User: How can a minibinder grip a site where aromatic and small nonpolar side chains sit among acidic groups and loop backbone? The target is a putative haloacid dehalogenase-like hydrolase from metagenomes.

Target: MKFCFDIDGTICSQKPDNQAAYNEAKPFKDVIKEINRLYKDGHTIIFLTARGSTTGIDWKDFTTEQLRKWGVKYHELHFGKPNADVFIDDKARTLEDAIDLSSRNYRIL

Starting binder: QNFLARQHQDILANLYIILLKLKDAKSKKDKKKVKKKFDKTYKQYLKLFLKNGVSEKEFKKVFKSAMKDAKAEVKAQ

In silico complex, binder last:
Amino acid sequence: MKFCFDIDGTICSQKPDNQAAYNEAKPFKDVIKEINRLYKDGHTIIFLTARGSTTGIDWKDFTTEQLRKWGVKYHELHFGKPNADVFIDDKARTLEDAIDLSSRNYRIL
Amino acid sequence: QNFLARQHQDILANLYIILLKLKDAKSKKDKKKVKKKFDKTYKQYLKLFLKNGVSEKEFKKVFKSAMKDAKAEVKAQ
């Protein structure tokens, strides 16, 4: 399968109201472990981030190094996700669902 | 005020990566590419600060402080 993950608030911490800088983000080790398992199982791992969408600042080099430092396995890193308070999508799943997808019980339906 | 503290750390993070790339650059061409990245980063942050009502004088102070901290972090590596 092909999985698309956010970064801030999904694989690492994010303070409310954008008060924390990206270098202050703390990785969620359990989420990263499960993403790396999906990668090892042959799934395609893509990141899509809103970093820099409001400010116009280029976060590619920093984010690439940050993912490397955290030991994240992935195929693609994309920018240009709109900054929004809420995302509504018929394919969206919660962080909790992503953890369940890493369990040994794949849901066929 | 949270804007200035956030931007100091953001600028620091970006400058750290730029300084590492400059240290690792082997050719004059690669060094020129890194210098272009630095100039673009400076202009992007200046534009952001002005849009948020911060003077160029205050921007230069914040940027200089973040550069000093980024240099110290590269040296500590």

Expert: It must cover the nonpolar surface while leaving polar groups a partner or access to water. All structures and binding outcomes here come from computation, not experiment. Each step makes swaps in the binder and is compared with the parent sequence, the best design so far.

User: In the first helix, R6 rests on target A20 and A21, and K21 forms a salt bridge with target D61. What do R6Y and K21Y do?

Expert: Together they are predicted to be neutral. Y6 hydrogen-bonds to target Q19, and Y21 still touches D61. Binder K37 also loses its salt bridge to target D58, whose backbone now bonds to binder Q44. New hydrogen bonds may offset the lost charge pairs.

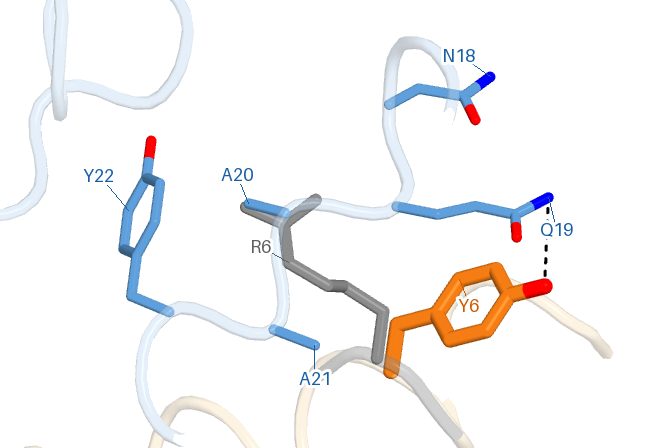
R6Y near target Q19, A20 and A21, with the old side chain gray, the new one orange and target residues blue. Here and below, any dashes link polar atoms that lie close in one sampled model; a bond that most other predictions lack is treated as absent in the text.

User: What about A13N with Q44K? A13 lies against target N23 and F62, while Q44, in the second helix, touches target I57 and bonds to the G56 backbone.

Expert: The variant ranks far lower, with no reliable placement on the target. A larger, polar residue may fit poorly against F62, though either swap could be responsible.

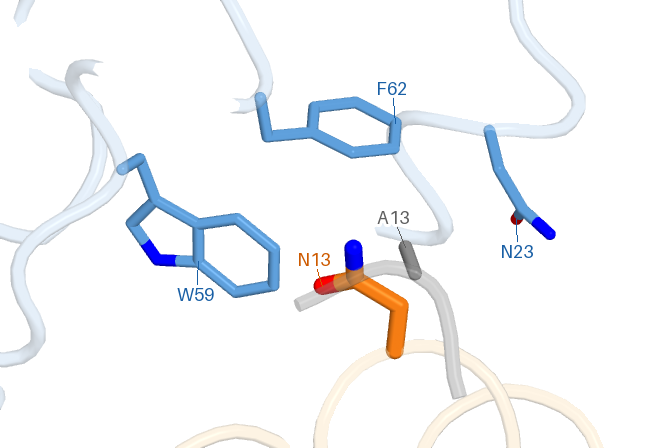
A13N beside target N23, W59 and F62.

User: And A13I with D10E, which lengthens the first-helix acid lying on target W59?

Expert: Predicted binding is much weaker, and the binding geometry is uncertain. Both swaps add bulk, so crowding is plausible.

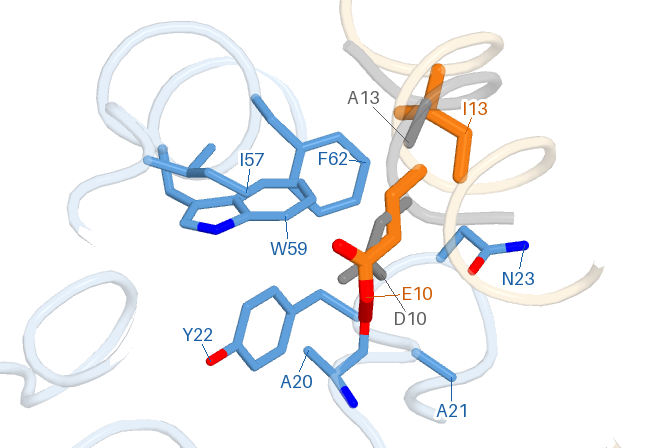
A13I and D10E near target N23, W59 and F62.

User: Binder N14 also touches target W59. How does N14W fare with R6Q?

Expert: It ranks about level with the parent sequence. W14 contacts W59 and bonds to the target's D58 backbone, but Q6 only grazes the target alanines and binder K37 loses its salt bridge. Gains and losses may cancel.

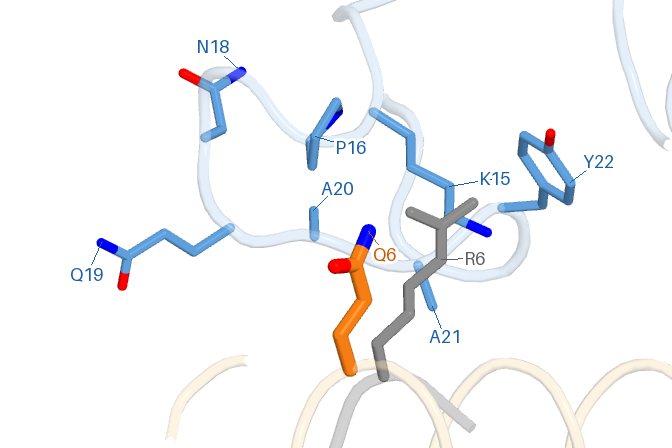
R6Q beside target A20 and A21.

User: Suppose R6E comes with L48H, where the second helix meets target T55?

Expert: That underperforms heavily in silico, leaving no trustworthy complex. Reversing a charge and making a nonpolar contact more polar could both contribute.

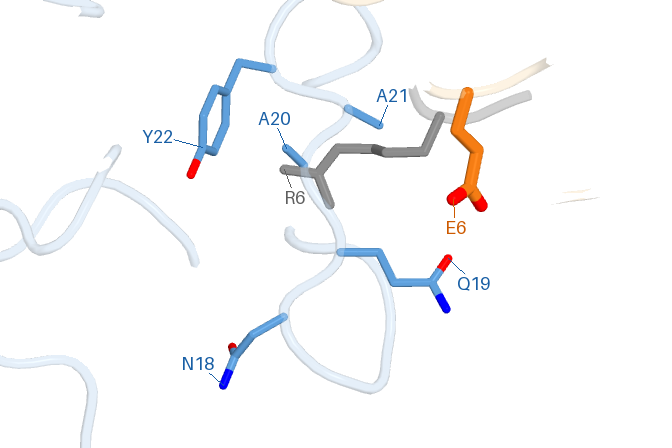
R6E near target Q19, A20 and A21.

User: What if A13F and N14I change the residues facing target F62 and W59?

Expert: The pair is far inferior by the score, and its contacts cannot be assigned. Phenylalanine may overfill the alanine's space, but its effect is not isolated.

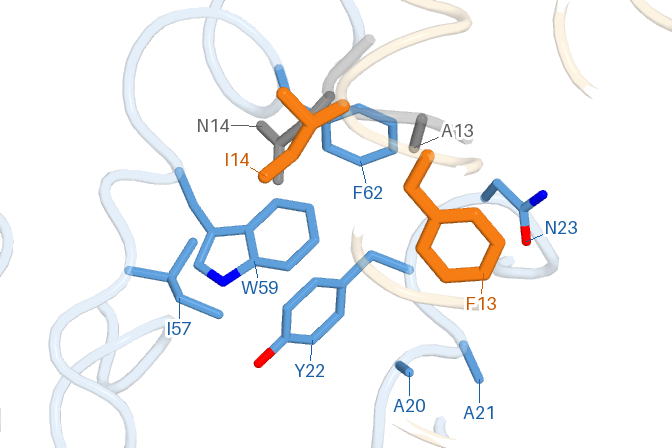
A13F and N14I among target N23, W59 and F62.

User: What does R6E do alone, beside the target alanines?

Expert: It ranks lower. E6 keeps only target A20, and binder Q9 loses a hydrogen bond to target N23, although binder Q44 gains one to the target's D58 backbone. An acid may be unwelcome at this acidic site.

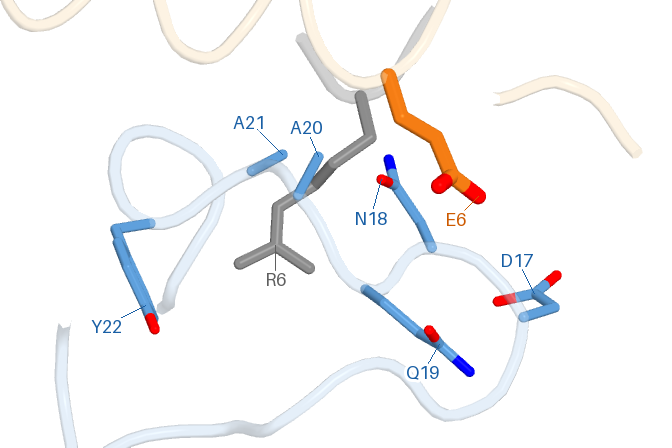
R6E against the target segment from D17 to Y22.

User: And uncharged R6N at the same spot?

Expert: It is predicted to be deleterious, despite new bonds from N6 and binder N14 to the backbone of target Q19 and D58. Charge repulsion cannot explain this. Reach may matter, since tyrosine and glutamine are tolerated, albeit alongside other swaps.

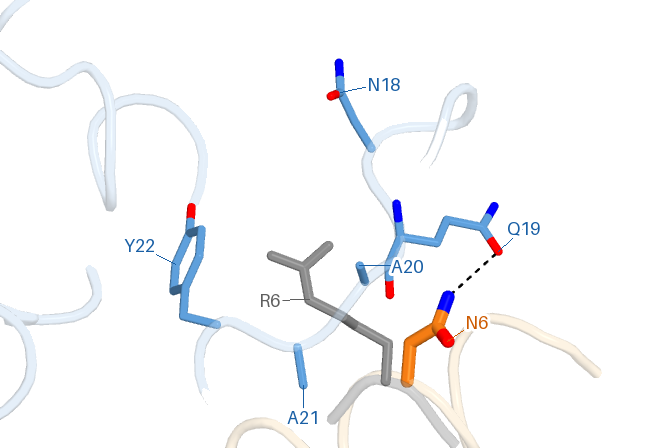
R6N near target Q19 and A20.

User: In the first helix, I17 sits against target D61, F62 and E65. What does I17V change?

Expert: Predicted binding is about the same. Valine reaches the same residues, suggesting the extra carbon is dispensable, and binder Q44 adds a bond to the target's D58 backbone.

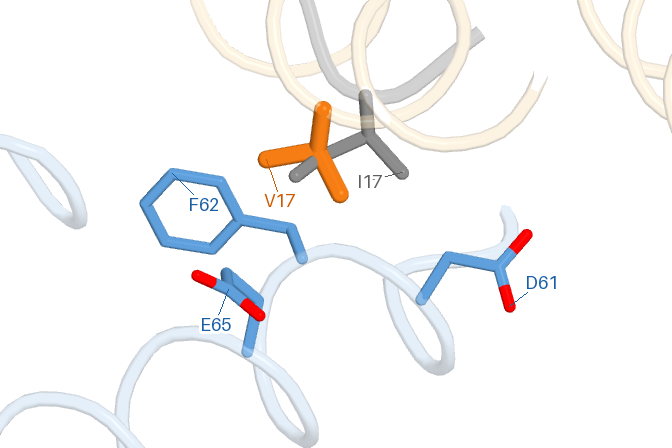
I17V facing target D61, F62 and E65.

User: How about R6E with D10V, changing the contacts to the target alanines and W59?

Expert: This ranks far lower, with no convincing bound arrangement. The drop exceeds that of R6E alone, so position 10 may need a polar group or dislike a branched one.

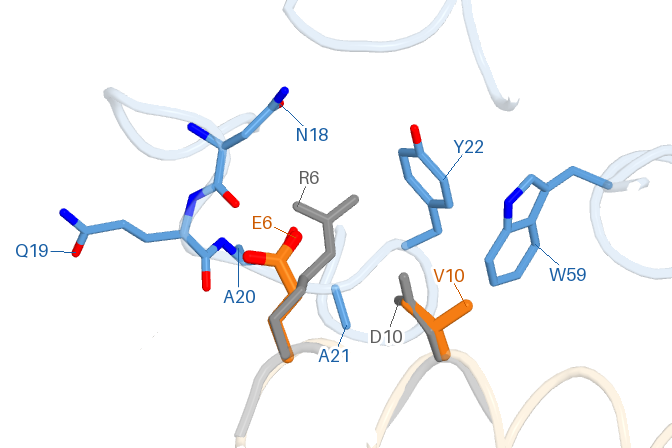
R6E and D10V laid onto the parent sequence's pose, near target A20, A21 and W59.

User: And R6M with D10R at those positions?

Expert: They are predicted to be strongly deleterious, and no dependable interface emerges. Arginine may be too long beside target W59, though methionine could share the blame.

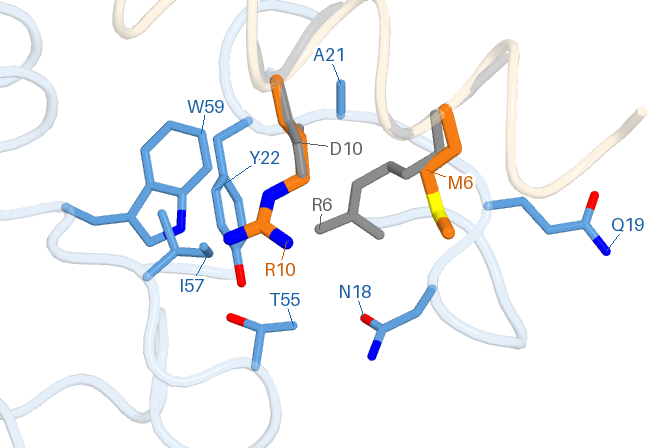
R6M and D10R overlaid on the parent sequence's pose, near target A21, I57 and W59.

User: Q44F puts a ring where glutamine bonds to target G56. What follows?

Expert: Predicted binding is far weaker, without a credible docking position. Phenylalanine's side chain cannot hydrogen-bond to that backbone and may crowd the loop. The starting design is still the parent sequence.

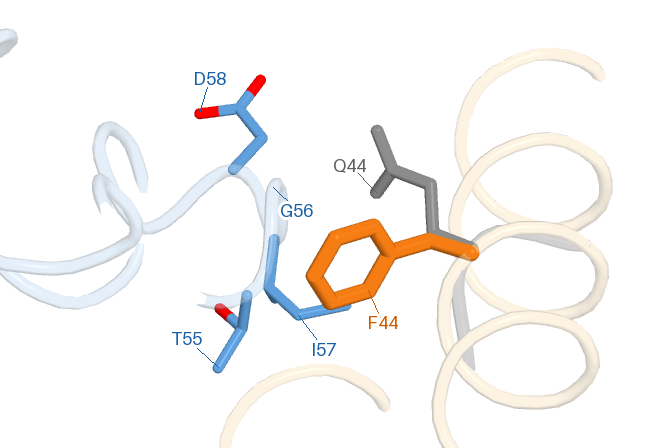
Q44F superimposed on the parent sequence's pose, beside target G56, I57 and D58.

User: What about N14I, at target W59, with F38L, at a second-helix position lacking steady target contact?

Expert: This step outperforms in silico, and both swaps carry forward. I14 lies on W59, L38 makes no lasting contact, and binder D10 gains target A21 and a bond to the Y22 backbone. Isoleucine plausibly suits the indole ring better than an amide does, but F38L may contribute indirectly. The earlier drop with A13F now points more toward that phenylalanine.

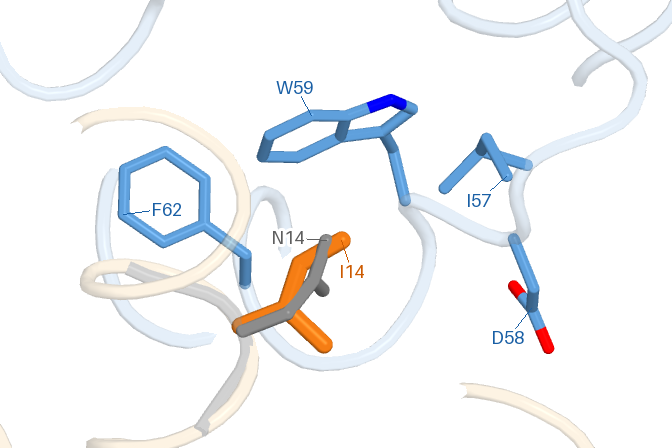
N14I beside target W59 and F62.

User: Binder loop residue N2 now bonds to target Q19, and R6 touches target A21. What do N2H and R6N do?

Expert: They are inferior by the score and are not kept. N6 bonds to the Q19 backbone, but H2 disengages, binder Q9 loses its backbone bond with target N23, and binder D10 leaves A21. Those losses probably outweigh the gain.

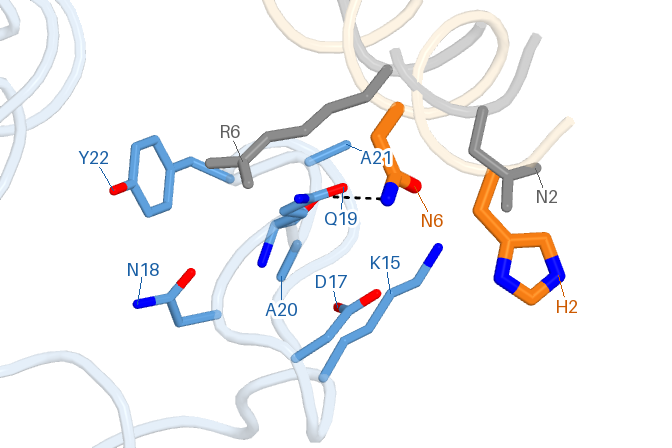
R6N and N2H near target Q19 and A21.

User: How does I17V, against target D61, F62 and E65, fare in this background?

Expert: It ranks higher and joins the parent sequence. V17 keeps those partners. Binder K40 gains a salt bridge to target D58, and binder K37 and Q44 meet target D61 and I57, while the Q9 bonds to target N23 and the D10 contact with target A21 disappear. Here the smaller side chain may let the second helix settle closer.

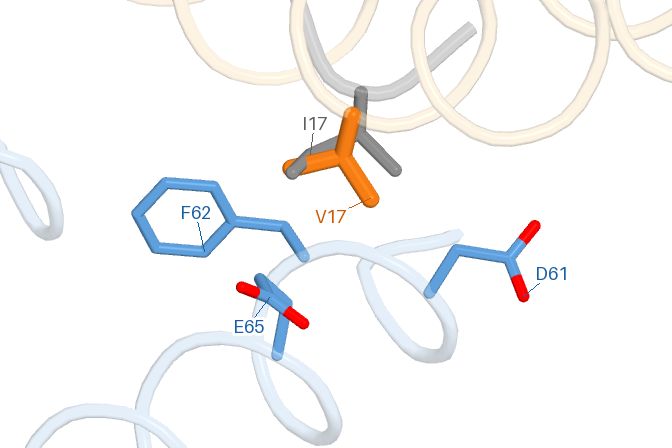
I17V with target D61, F62 and E65.

User: D10 now touches target A20 and W59, while first-helix L22 has no stable target partner. What of D10N with L22K?

Expert: Predicted binding is stronger, and both are kept. N10 stays on W59 and bonds to the A20 backbone, while K22 remains uninvolved. An amide keeps aspartate's size, sheds its charge and can donate a hydrogen bond, which may explain the gain, though L22K could also matter.

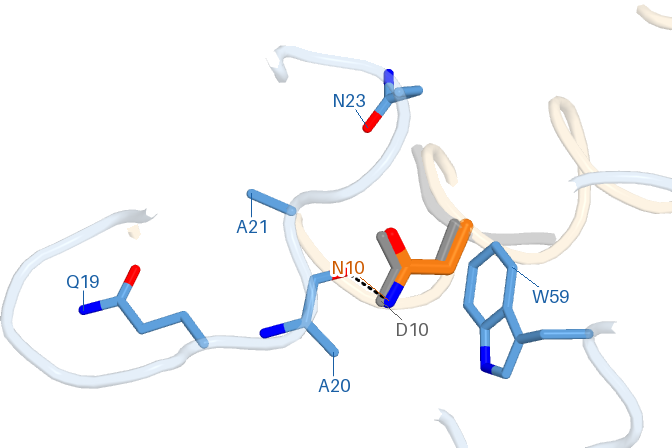
D10N near target A20 and W59.

User: In the second helix, Y45 leans on target I57 and K36 has no persistent target contact. What happens with K36S and Y45F?

Expert: The step is predicted to be neutral, so the parent sequence stands. F45 still covers I57, suggesting the ring matters more than the hydroxyl.

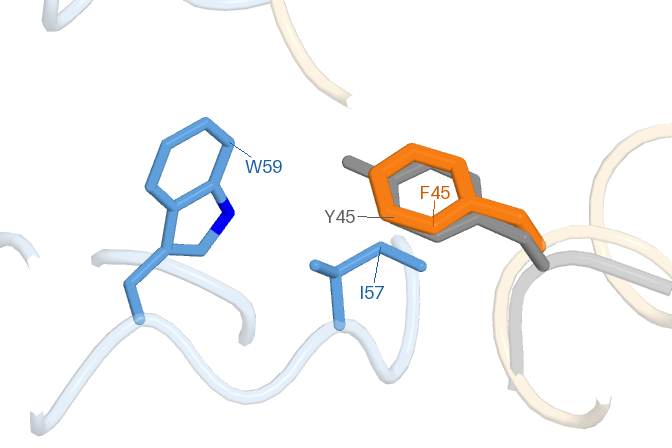
Y45F beside target I57 and W59.

User: Which design is best overall?

Expert: The one carrying D10N, N14I, I17V, L22K and F38L ranks far higher than the start, with a confidently predicted interface.

Its sequence: QNFLARQHQNILAILYVILLKKKDAKSKKDKKKVKKKLDKTYKQYLKLFLKNGVSEKEFKKVFKSAMKDAKAEVKAQ

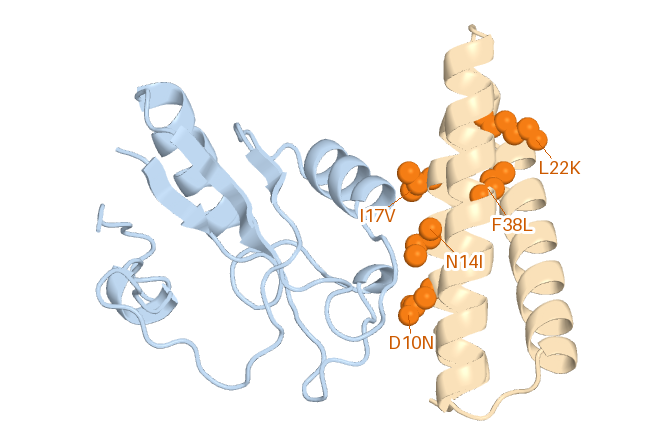
The final complex, with the target pale blue, the binder pale orange and side chains that differ from the start as orange spheres.

User: What does this target want from a binder?

Expert: The predictions favor compact nonpolar side chains at the centre: binder A13 and V17 on target F62, and I14 on target W59. Around them, amides engage loop backbone, with binder N10 bonding to target A20 and Q44 to target G56 and D58. Binder Y45 and L48 cover target I57, with L48 also on T55.

Long, positive side chains meet the target's acids: binder R6 pairs with target E24, K21 and K37 with target D61, and K40 with target D58, although not every salt bridge appears essential.

The predictions disfavor glutamate or asparagine at binder position 6 and phenylalanine at 44. Enlarging position 13, or putting a long or nonpolar residue at 10, also looks risky, though that evidence comes only from paired swaps.